Client: The target is a DUF2267 domain-containing protein from Cyanophyceae: MVKLFNSRSLASRQTAEKSIRATFEVLANRMYGDEAKDLAAQIPEELGQYLRGHEGENGTYMSLDEFYSAIADKAGIEVTEARDQVRAIFAVIEEAVTPGQFNHLRTNLSDEYAELFPARGAASGR

The starting nanobody, numbered sequentially like the target, is: QVQLVESGGALVQPGGSLRLSCAASGFTNIIYLMRWYRQAPGKEREWVAGMLSGVDVTSYEDSVKGRFTISRDDARNTVYLQMNSLKPEDTAVYYCNVYLGRDYWGQGTQVTVSS

Backbone model:
């Protein structure tokens, strides 16, 4: 058994949790209406927990670049890393929710965020 | 450079079990999506299971739920697919995939379920 790697993985897990939290908190602020609540109902609790508690703080306009920058700042990571992480997280969202819910999210975020909603292909693998 | 190396494919009898491994390296990202796909002869490649790094989030295609389990050994940077109660329709080449804003693929490992 390799306790040393587990110690590194624990630190990596704490860093990963910070990044995931930052992503969903910023996403909750960006989304309009009840979208955060609807999304949280369909994704795993490990992710959905970070969408809750932002009532009254949502609906803040952000361009996609501002979205990535806000996440990078909150997570303490580079913007390019934030972009890659957000793409991975949105792929998980797509796997977890109905196609209708995913399309509703796309519409809620507008065409500016189109790169997070690629036409069916490699991103989701479905 | 991202490297994915699958192993563990074999010939097994219906009802048997098999564990596939995917050793992943060549990236430093903490958040990424690891997935297993499979492709039977004459069919399109299909998604089987996925796991988000850094948290305990996994997902499965309906036909494998309850039979297949994706897991990770952080010490070895290896992802596993435990396949139980194997059926002839599980016969396929199984591919490891890592998604880091784009897809990276392994070479595949053959699983054959036949009596």
């Amino acid at each position: 058994m390799v306790k040393l790697f587990n110690s590194r993985s624990l630190a990596s897990r704490q860093t990963a949790e910070k990044s995931i939290r930052a992503t969903f908190e910023v996403l909750a602020n960006r989304m309009y209406g009840d979208e955060a609540k609807d999304l949280a109902a369909q994704i795993p609790e490990e992710l959905g927990q970070y969408l809750r508690g932002h009532e009254g703080e949502n609906g803040t306009y952000m361009s996609l670049d501002e979205f990535y920058s806000a996440i990078a700042d909150k997570a303490g990571i580079e913007v390019t890393e934030a972009r890659d992480q957000v793409r991975a997280i949105f792929a998980v969202i797509e796997e977890a929710v109905t196609p209708g819910q995913f399309n509703h999210l796309r519409t809620n975020l507008s065409d500016e965020y189109a790169e997070l909603f690629p036409a069916r292909g490699a991103a989701s693998g479905r | 450079q991202v490297q994915l190396v699958e192993s563990g494919g074999a010939l097994v009898q219906p009802g048997g079990s098999l564990r596939l491994s995917c050793a992943a390296s060549g990236f430093t990202n903490i958040i990424y999506l690891m997935r297993w796909y499979r492709q039977a002869p004459g069919k399109e490649r299909e998604w089987v299971a996925g796991m988000l790094s850094g948290v305990d989030v996994t997902s499965y295609e309906d036909s494998v739920k309850g039979r297949f389990t994706i897991s990770r050994d952080d010490a070895r940077n290896t992802v596993y697919l435990q396949m139980n109660s194997l059926k002839p329709e599980d016969t396929a080449v199984y591919y490891c995939n890592v998604y880091l804003g784009r897809d990276y693929w392994g070479q595949g490992t053959q699983v054959t379920v036949s009596s």

Consultant: Every structure and outcome here is computed, with nothing measured at the bench.

Client: Does the G54F plus Y99T variant hold the target more tightly?

Consultant: Seemingly not; its predicted grip loosens greatly. The binder's Gly54 in CDR2 grazed the target's Arg13 and Ala16, while Tyr99 in CDR3 rested against Arg87, Ala88 and Ala91. The variant has no reliable placement, so neither edit can be singled out.

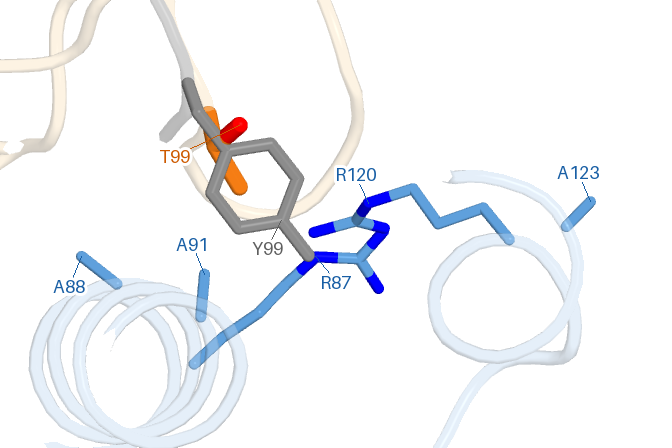
Y99T near the target's Arg87, Ala88 and Ala91, with the old side chain gray, the new orange and target residues blue. Throughout, dashed lines are the polar contacts of just the one model drawn; the text follows the consensus of the predictions, so the two can differ.

Client: Were the binder to carry V55L, how would it fare against the running best?

Consultant: Likely on par, so the start stays. In CDR2, Val55 touched the target's Ile20, and the longer leucine also reaches Arg13 and Glu17. The binder's Asp56 loses its salt bridge with Arg13, perhaps cancelling the gain.

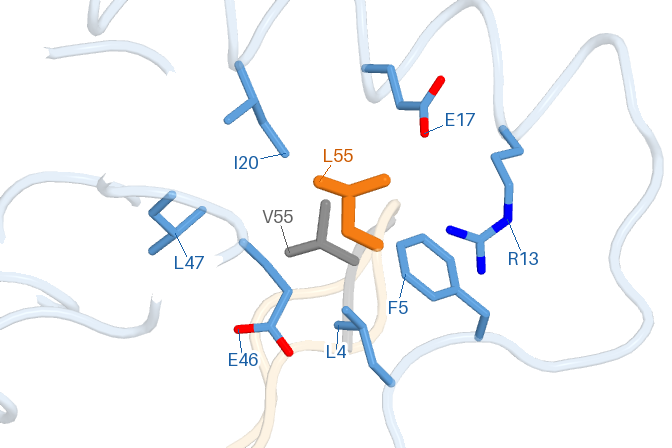
V55L among the target's Arg13, Glu17 and Ile20.

Client: Does G50S make the association less stable?

Consultant: No, it is predicted to become more stable, and this is the new running best. Gly50 in CDR2 had no steady contact, whereas serine hydrogen-bonds to the target's Glu95. That bond plausibly outweighs the costs as the pose shifts: the binder's Asp56 loses its bridge to Arg13, and its Arg35 nears the like-charged Arg120.

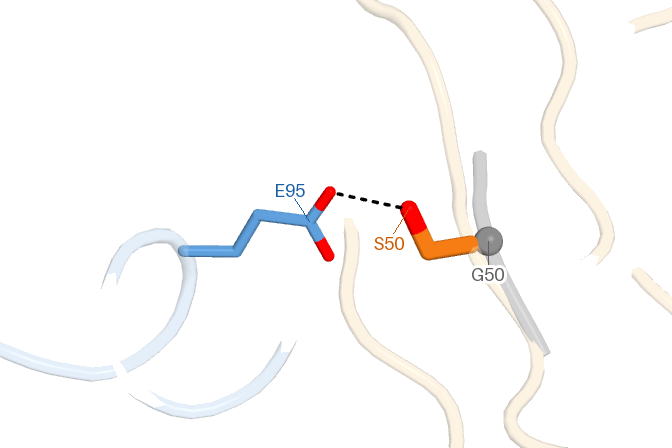
G50S beside the target's Glu95.

Client: Evaluate the effect of F27H with Y32K on affinity.

Consultant: Predicted affinity falls sharply. In CDR1, Phe27 brushed the target's Leu4, and Tyr32 lay against Phe5 and Arg8, hydrogen-bonding to the latter. Lysine might repel Arg8, but with no dependable pose that is a guess.

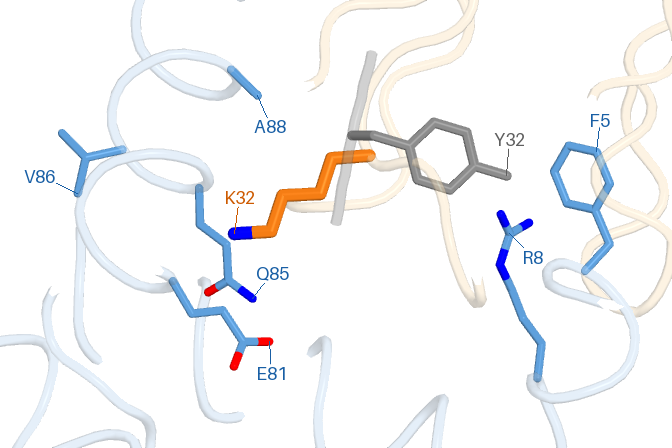
Y32K laid onto the earlier pose, near the target's Phe5 and Arg8.

Client: Does G54R with V55D tighten the hold?

Consultant: Seemingly not; the modelled grip is much looser, with no settled pose. Arginine puts bulk and positive charge where Gly54 skimmed the target's Arg13 and Ala16, and aspartate puts a charge where Val55 met the hydrophobic Ile20. Either could be responsible.

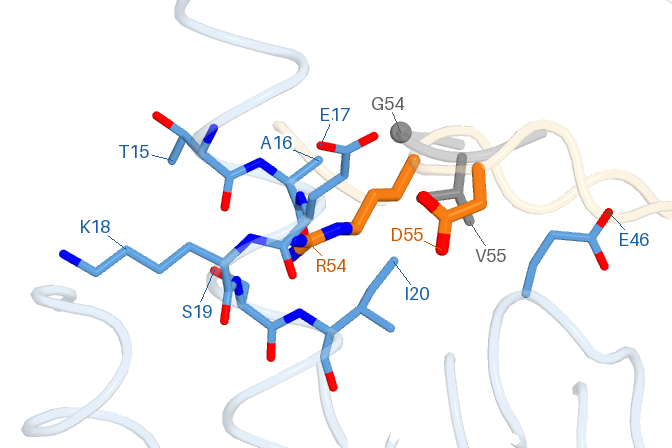
G54R and V55D laid onto the earlier pose, near the target's Ala16, Glu17 and Ile20.

Client: How would a binder carrying I31N and S53E fare?

Consultant: Likely far worse than the running best. In CDR1, Asn31 keeps isoleucine's contacts with the target's Ala16, Ile20 and Gln85, adding hydrogen bonds to Gln85 and the Ala16 backbone. In CDR2, Glu53 forms a salt bridge with Arg8, which serine only grazed. However, the pose shifts and the binder's Ser59 loses its bond to Glu95. The new polar contacts may not repay the cost of shedding water.

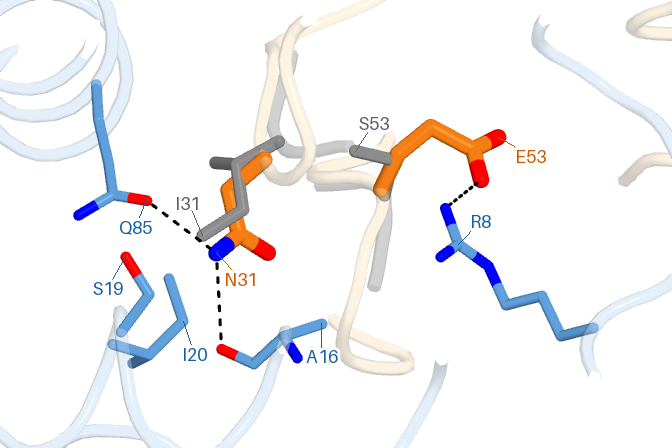
I31N and S53E with the target's Arg8, Ala16, Ile20 and Gln85.

Client: Do S53T and V55L together destabilize the association?

Consultant: No, computed stability rises, and both are carried forward. Thr53 has no steady contact, while Leu55 again extends from the target's Ile20 to Arg13 and Glu17. The binder's Leu52 gains Leu47 and Ala88, though Ile30 leaves Ala16, and Trp47 and Ser59 lose contacts with Glu95. V55L alone was neutral before Ser50 arrived, so the gain may depend on the combination.

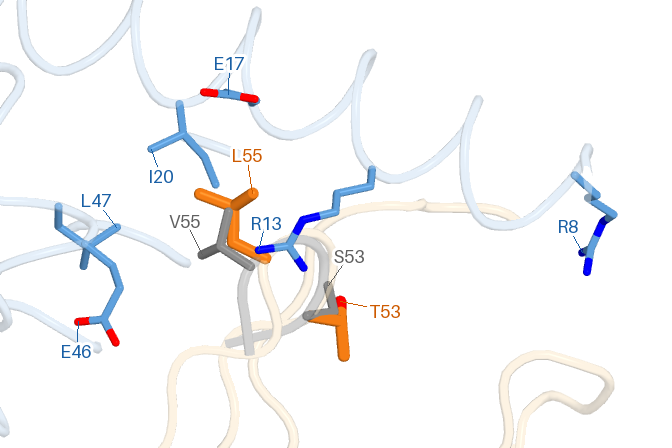
S53T and V55L near the target's Arg8, Arg13, Glu17 and Ile20.

Client: What does L52F do to affinity?

Consultant: Predicted affinity drops steeply. Leu52 in CDR2 sat among the target's Leu47, Ala88, Ile89 and Val92. Phenylalanine trades Ala88 for Ile20, and the binder's Val57 loses Leu47. Despite gains elsewhere, including the restored bridge from the binder's Asp56 to Arg13, the ring may fit this hydrophobic patch poorly.

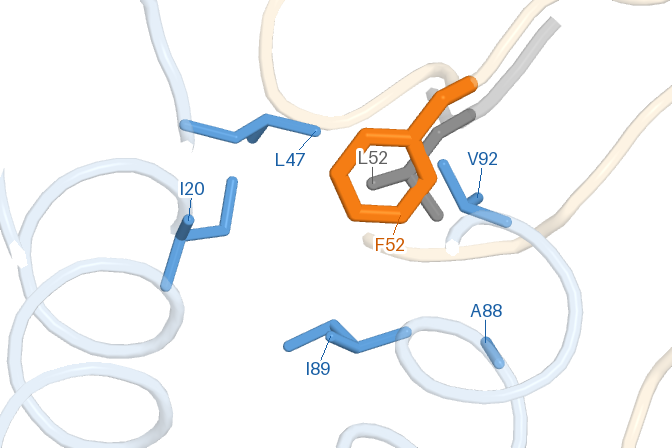
L52F among the target's Ile20, Leu47, Ala88, Ile89 and Val92.

Client: Does the G54S plus G101R variant grip more firmly?

Consultant: Seemingly not; the predicted hold weakens greatly, and no trustworthy pose emerges. Gly54 lay lightly against the target's Arg13 and Ala16, and Gly101 in CDR3 against Arg87. The loops may need glycine's flexibility, or the new arginine may repel Arg87.

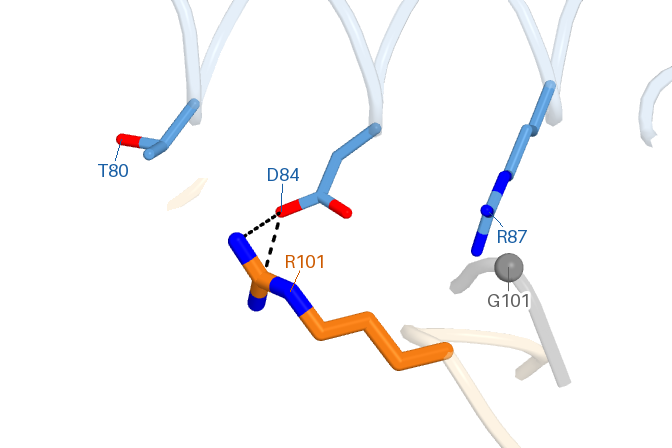
G101R near the target's Asp84 and Arg87.

Client: Were the binder to carry L33A and S50Y, how would it compare?

Consultant: Likely far worse, with no convincing placement. Alanine shortens the CDR1 side chain that covered the target's Ala91 and Val92, while tyrosine replaces the small serine bonded to Glu95. A cavity, crowding or both could explain it.

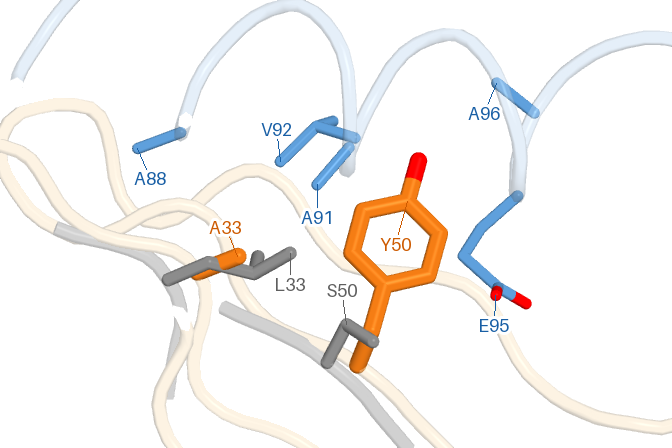
L33A and S50Y near the target's Ala91, Val92 and Glu95.

Client: Does Y32G with G54R make the complex less stable?

Consultant: Yes, much less stable in the prediction, and its pose is uncertain. The binder's Tyr32 by now only brushed the target's Ala88, and Gly54 grazed Arg13 and Ala16. Such light contacts explain little, so loop shape may be the issue.

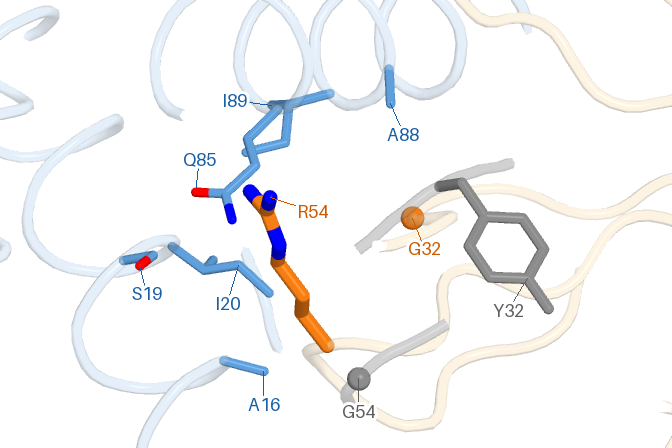
Y32G and G54R laid onto the earlier pose, near the target's Ala16, Ile20 and Ala88.

Client: Evaluate the effect of I31V with Y99L on affinity.

Consultant: Predicted affinity increases greatly, making this the running best. Val31 keeps the target's Ala16, Ile20 and Gln85, while Leu99 retains only Ala88 of tyrosine's partners. The binder's Leu33 gains Ala88 as Leu52 loses it, Trp47 regains Glu95, and the Gly101 backbone hydrogen-bonds to Arg87. Smaller hydrophobic side chains may let the loops seat better, though neither edit is tested alone.

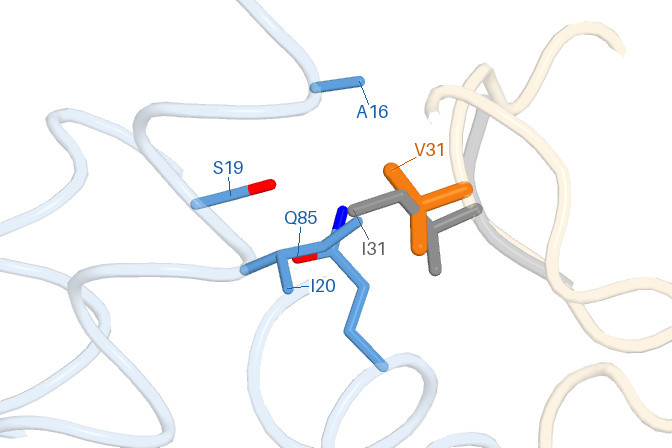
I31V against the target's Ala16, Ile20 and Gln85.

Client: Does the L52K variant hold on more tightly?

Consultant: Seemingly not; its computed grip is far looser and its placement unresolved. The binder's Leu52 nestled against the target's Leu47 and Val92, where burying a charge is probably costly. Together with L52F, this suggests both shape and hydrophobicity matter here.

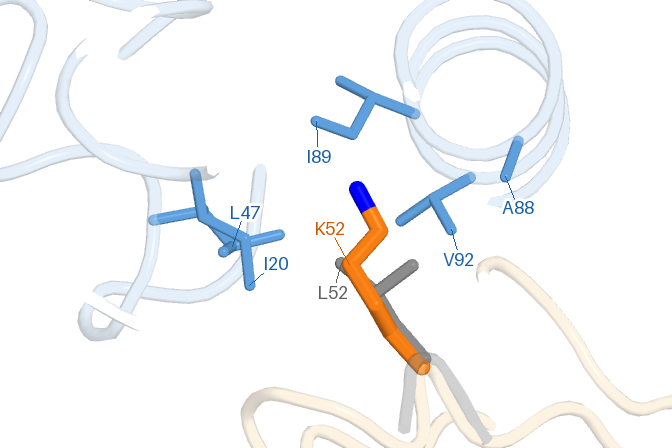
L52K laid onto the earlier pose, near the target's Leu47 and Val92.

Client: How would L33Y fare against the running best?

Consultant: Likely worse. Tyrosine keeps leucine's contacts with the target's Ala88, Ala91 and Val92 and adds a hydrogen bond to Glu95, while the binder's Trp47 gains Arg126. These contacts don't explain the decline, though the ring may crowd the helix.

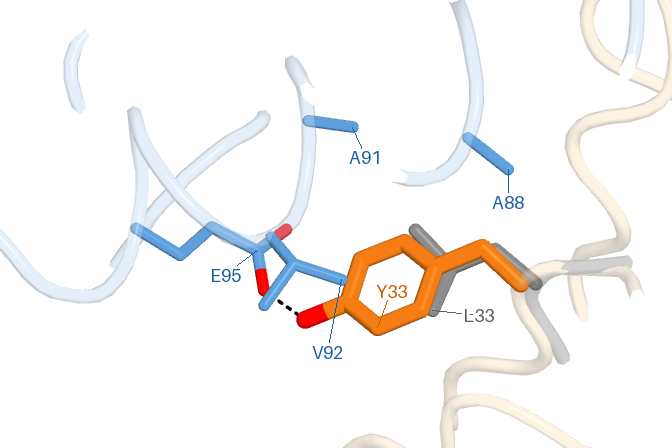
L33Y along the target's Ala88, Ala91, Val92 and Glu95.

Client: Do R35G and L99W make the association less stable?

Consultant: Yes, predicted stability falls a long way. Glycine removes the salt bridge from Arg35 in CDR1 to the target's Glu95. The pose shifts, with Trp99 bonding to Glu17 where leucine had touched Ala88. The binder's Leu33 loses Ala91 and Val92, and Leu55 loses Arg13. The missing bridge or the added bulk could drive this.

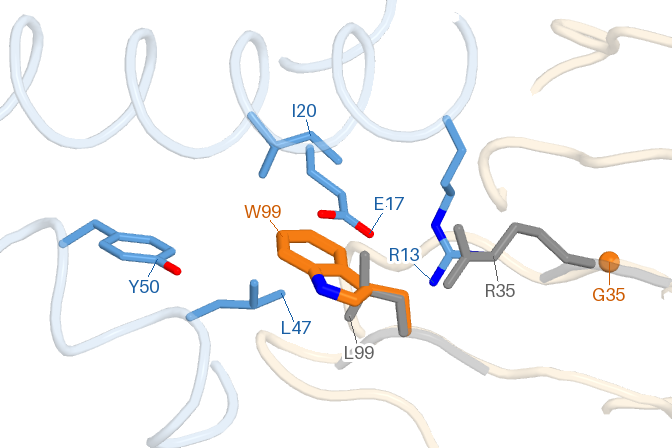
R35G and L99W, with the old binder laid onto the new pose, near the target's Arg13, Glu17 and Ile20.

Client: What is the effect of T53Q with L55W on affinity?

Consultant: Modelled affinity decreases heavily. Thr53 skimmed the target's Ile20, and glutamine finds no steady partner. Trp55 keeps leucine's contacts, adding Tyr50 and a hydrogen bond to the Glu46 backbone. The binder's Ser59 regains Glu95, but Leu52 loses Leu47 and Val57 loses Glu46, so the large ring may displace its neighbors.

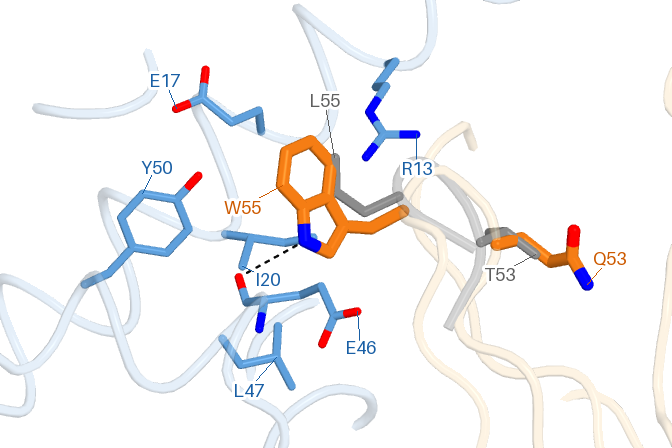
T53Q and L55W near the target's Ile20, Glu46, Leu47 and Tyr50.

Client: Does the L55Q plus L99F variant hold more tightly?

Consultant: Seemingly not; the predicted grip loosens greatly. Gln55 gives up the target's Arg13 and hydrogen-bonds to Tyr50, while Phe99 adds Arg87 to Ala88. The pose shifts, and although the binder's Asp56 regains Arg13, Leu33 loses Ala88 and Ala91, and Val57 loses Glu46. That lost packing probably outweighs the additions.

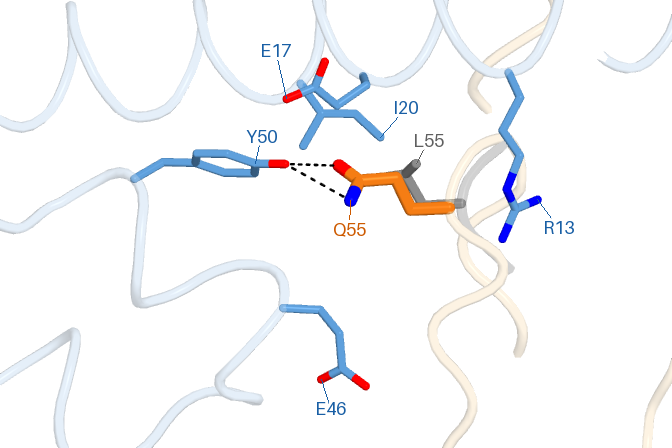
L55Q near the target's Glu17, Ile20 and Tyr50.

Client: Which design is best overall?

Consultant: The one from round twelve, carrying I31V, G50S, S53T, V55L and Y99L. It is predicted to bind far better than the start, with a confidently modelled interface: QVQLVESGGALVQPGGSLRLSCAASGFTNIVYLMRWYRQAPGKEREWVASMLTGLDVTSYEDSVKGRFTISRDDARNTVYLQMNSLKPEDTAVYYCNVLLGRDYWGQGTQVTVSS

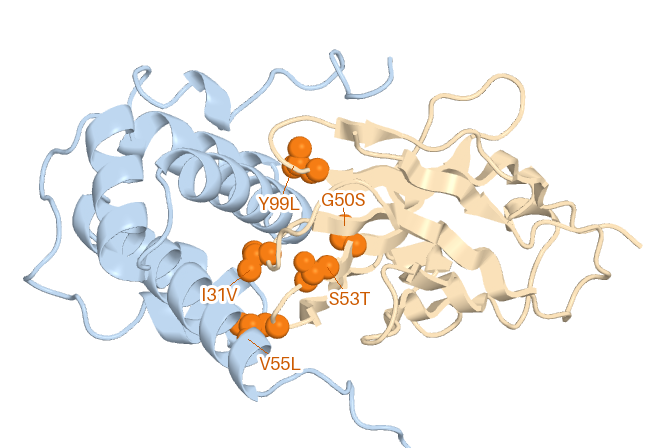
The final complex, with the target pale blue, the binder pale orange and the changed side chains as orange spheres.

Client: What does this target want from a binder?

Consultant: The predictions favor modest aliphatic side chains against its helices. The binder's Val31 covers the target's Ala16, Ile20 and Gln85; Leu33 and Leu99 meet the stretch from Ala88 to Val92; Leu52 touches Leu47 and Val92; Leu55 spans Arg13, Glu17 and Ile20; and Val57 lies against Pro44, Glu46 and Leu47.

They also favor polar partners for the target's Glu95: a salt bridge from the binder's Arg35 and hydrogen bonds from Ser50 and Trp47. The binder's Gly101 backbone adds a bond to Arg87.

They argue against the aromatic rings tried at binder positions 33 and 52, and against lysine at 52. On evidence from paired edits only, they also discourage replacing Gly54, putting polar residues at 31 or 55, or placing large rings at 50, 55 or 99. Extra hydrogen bonds or salt bridges are not enough when the hydrophobic fit suffers.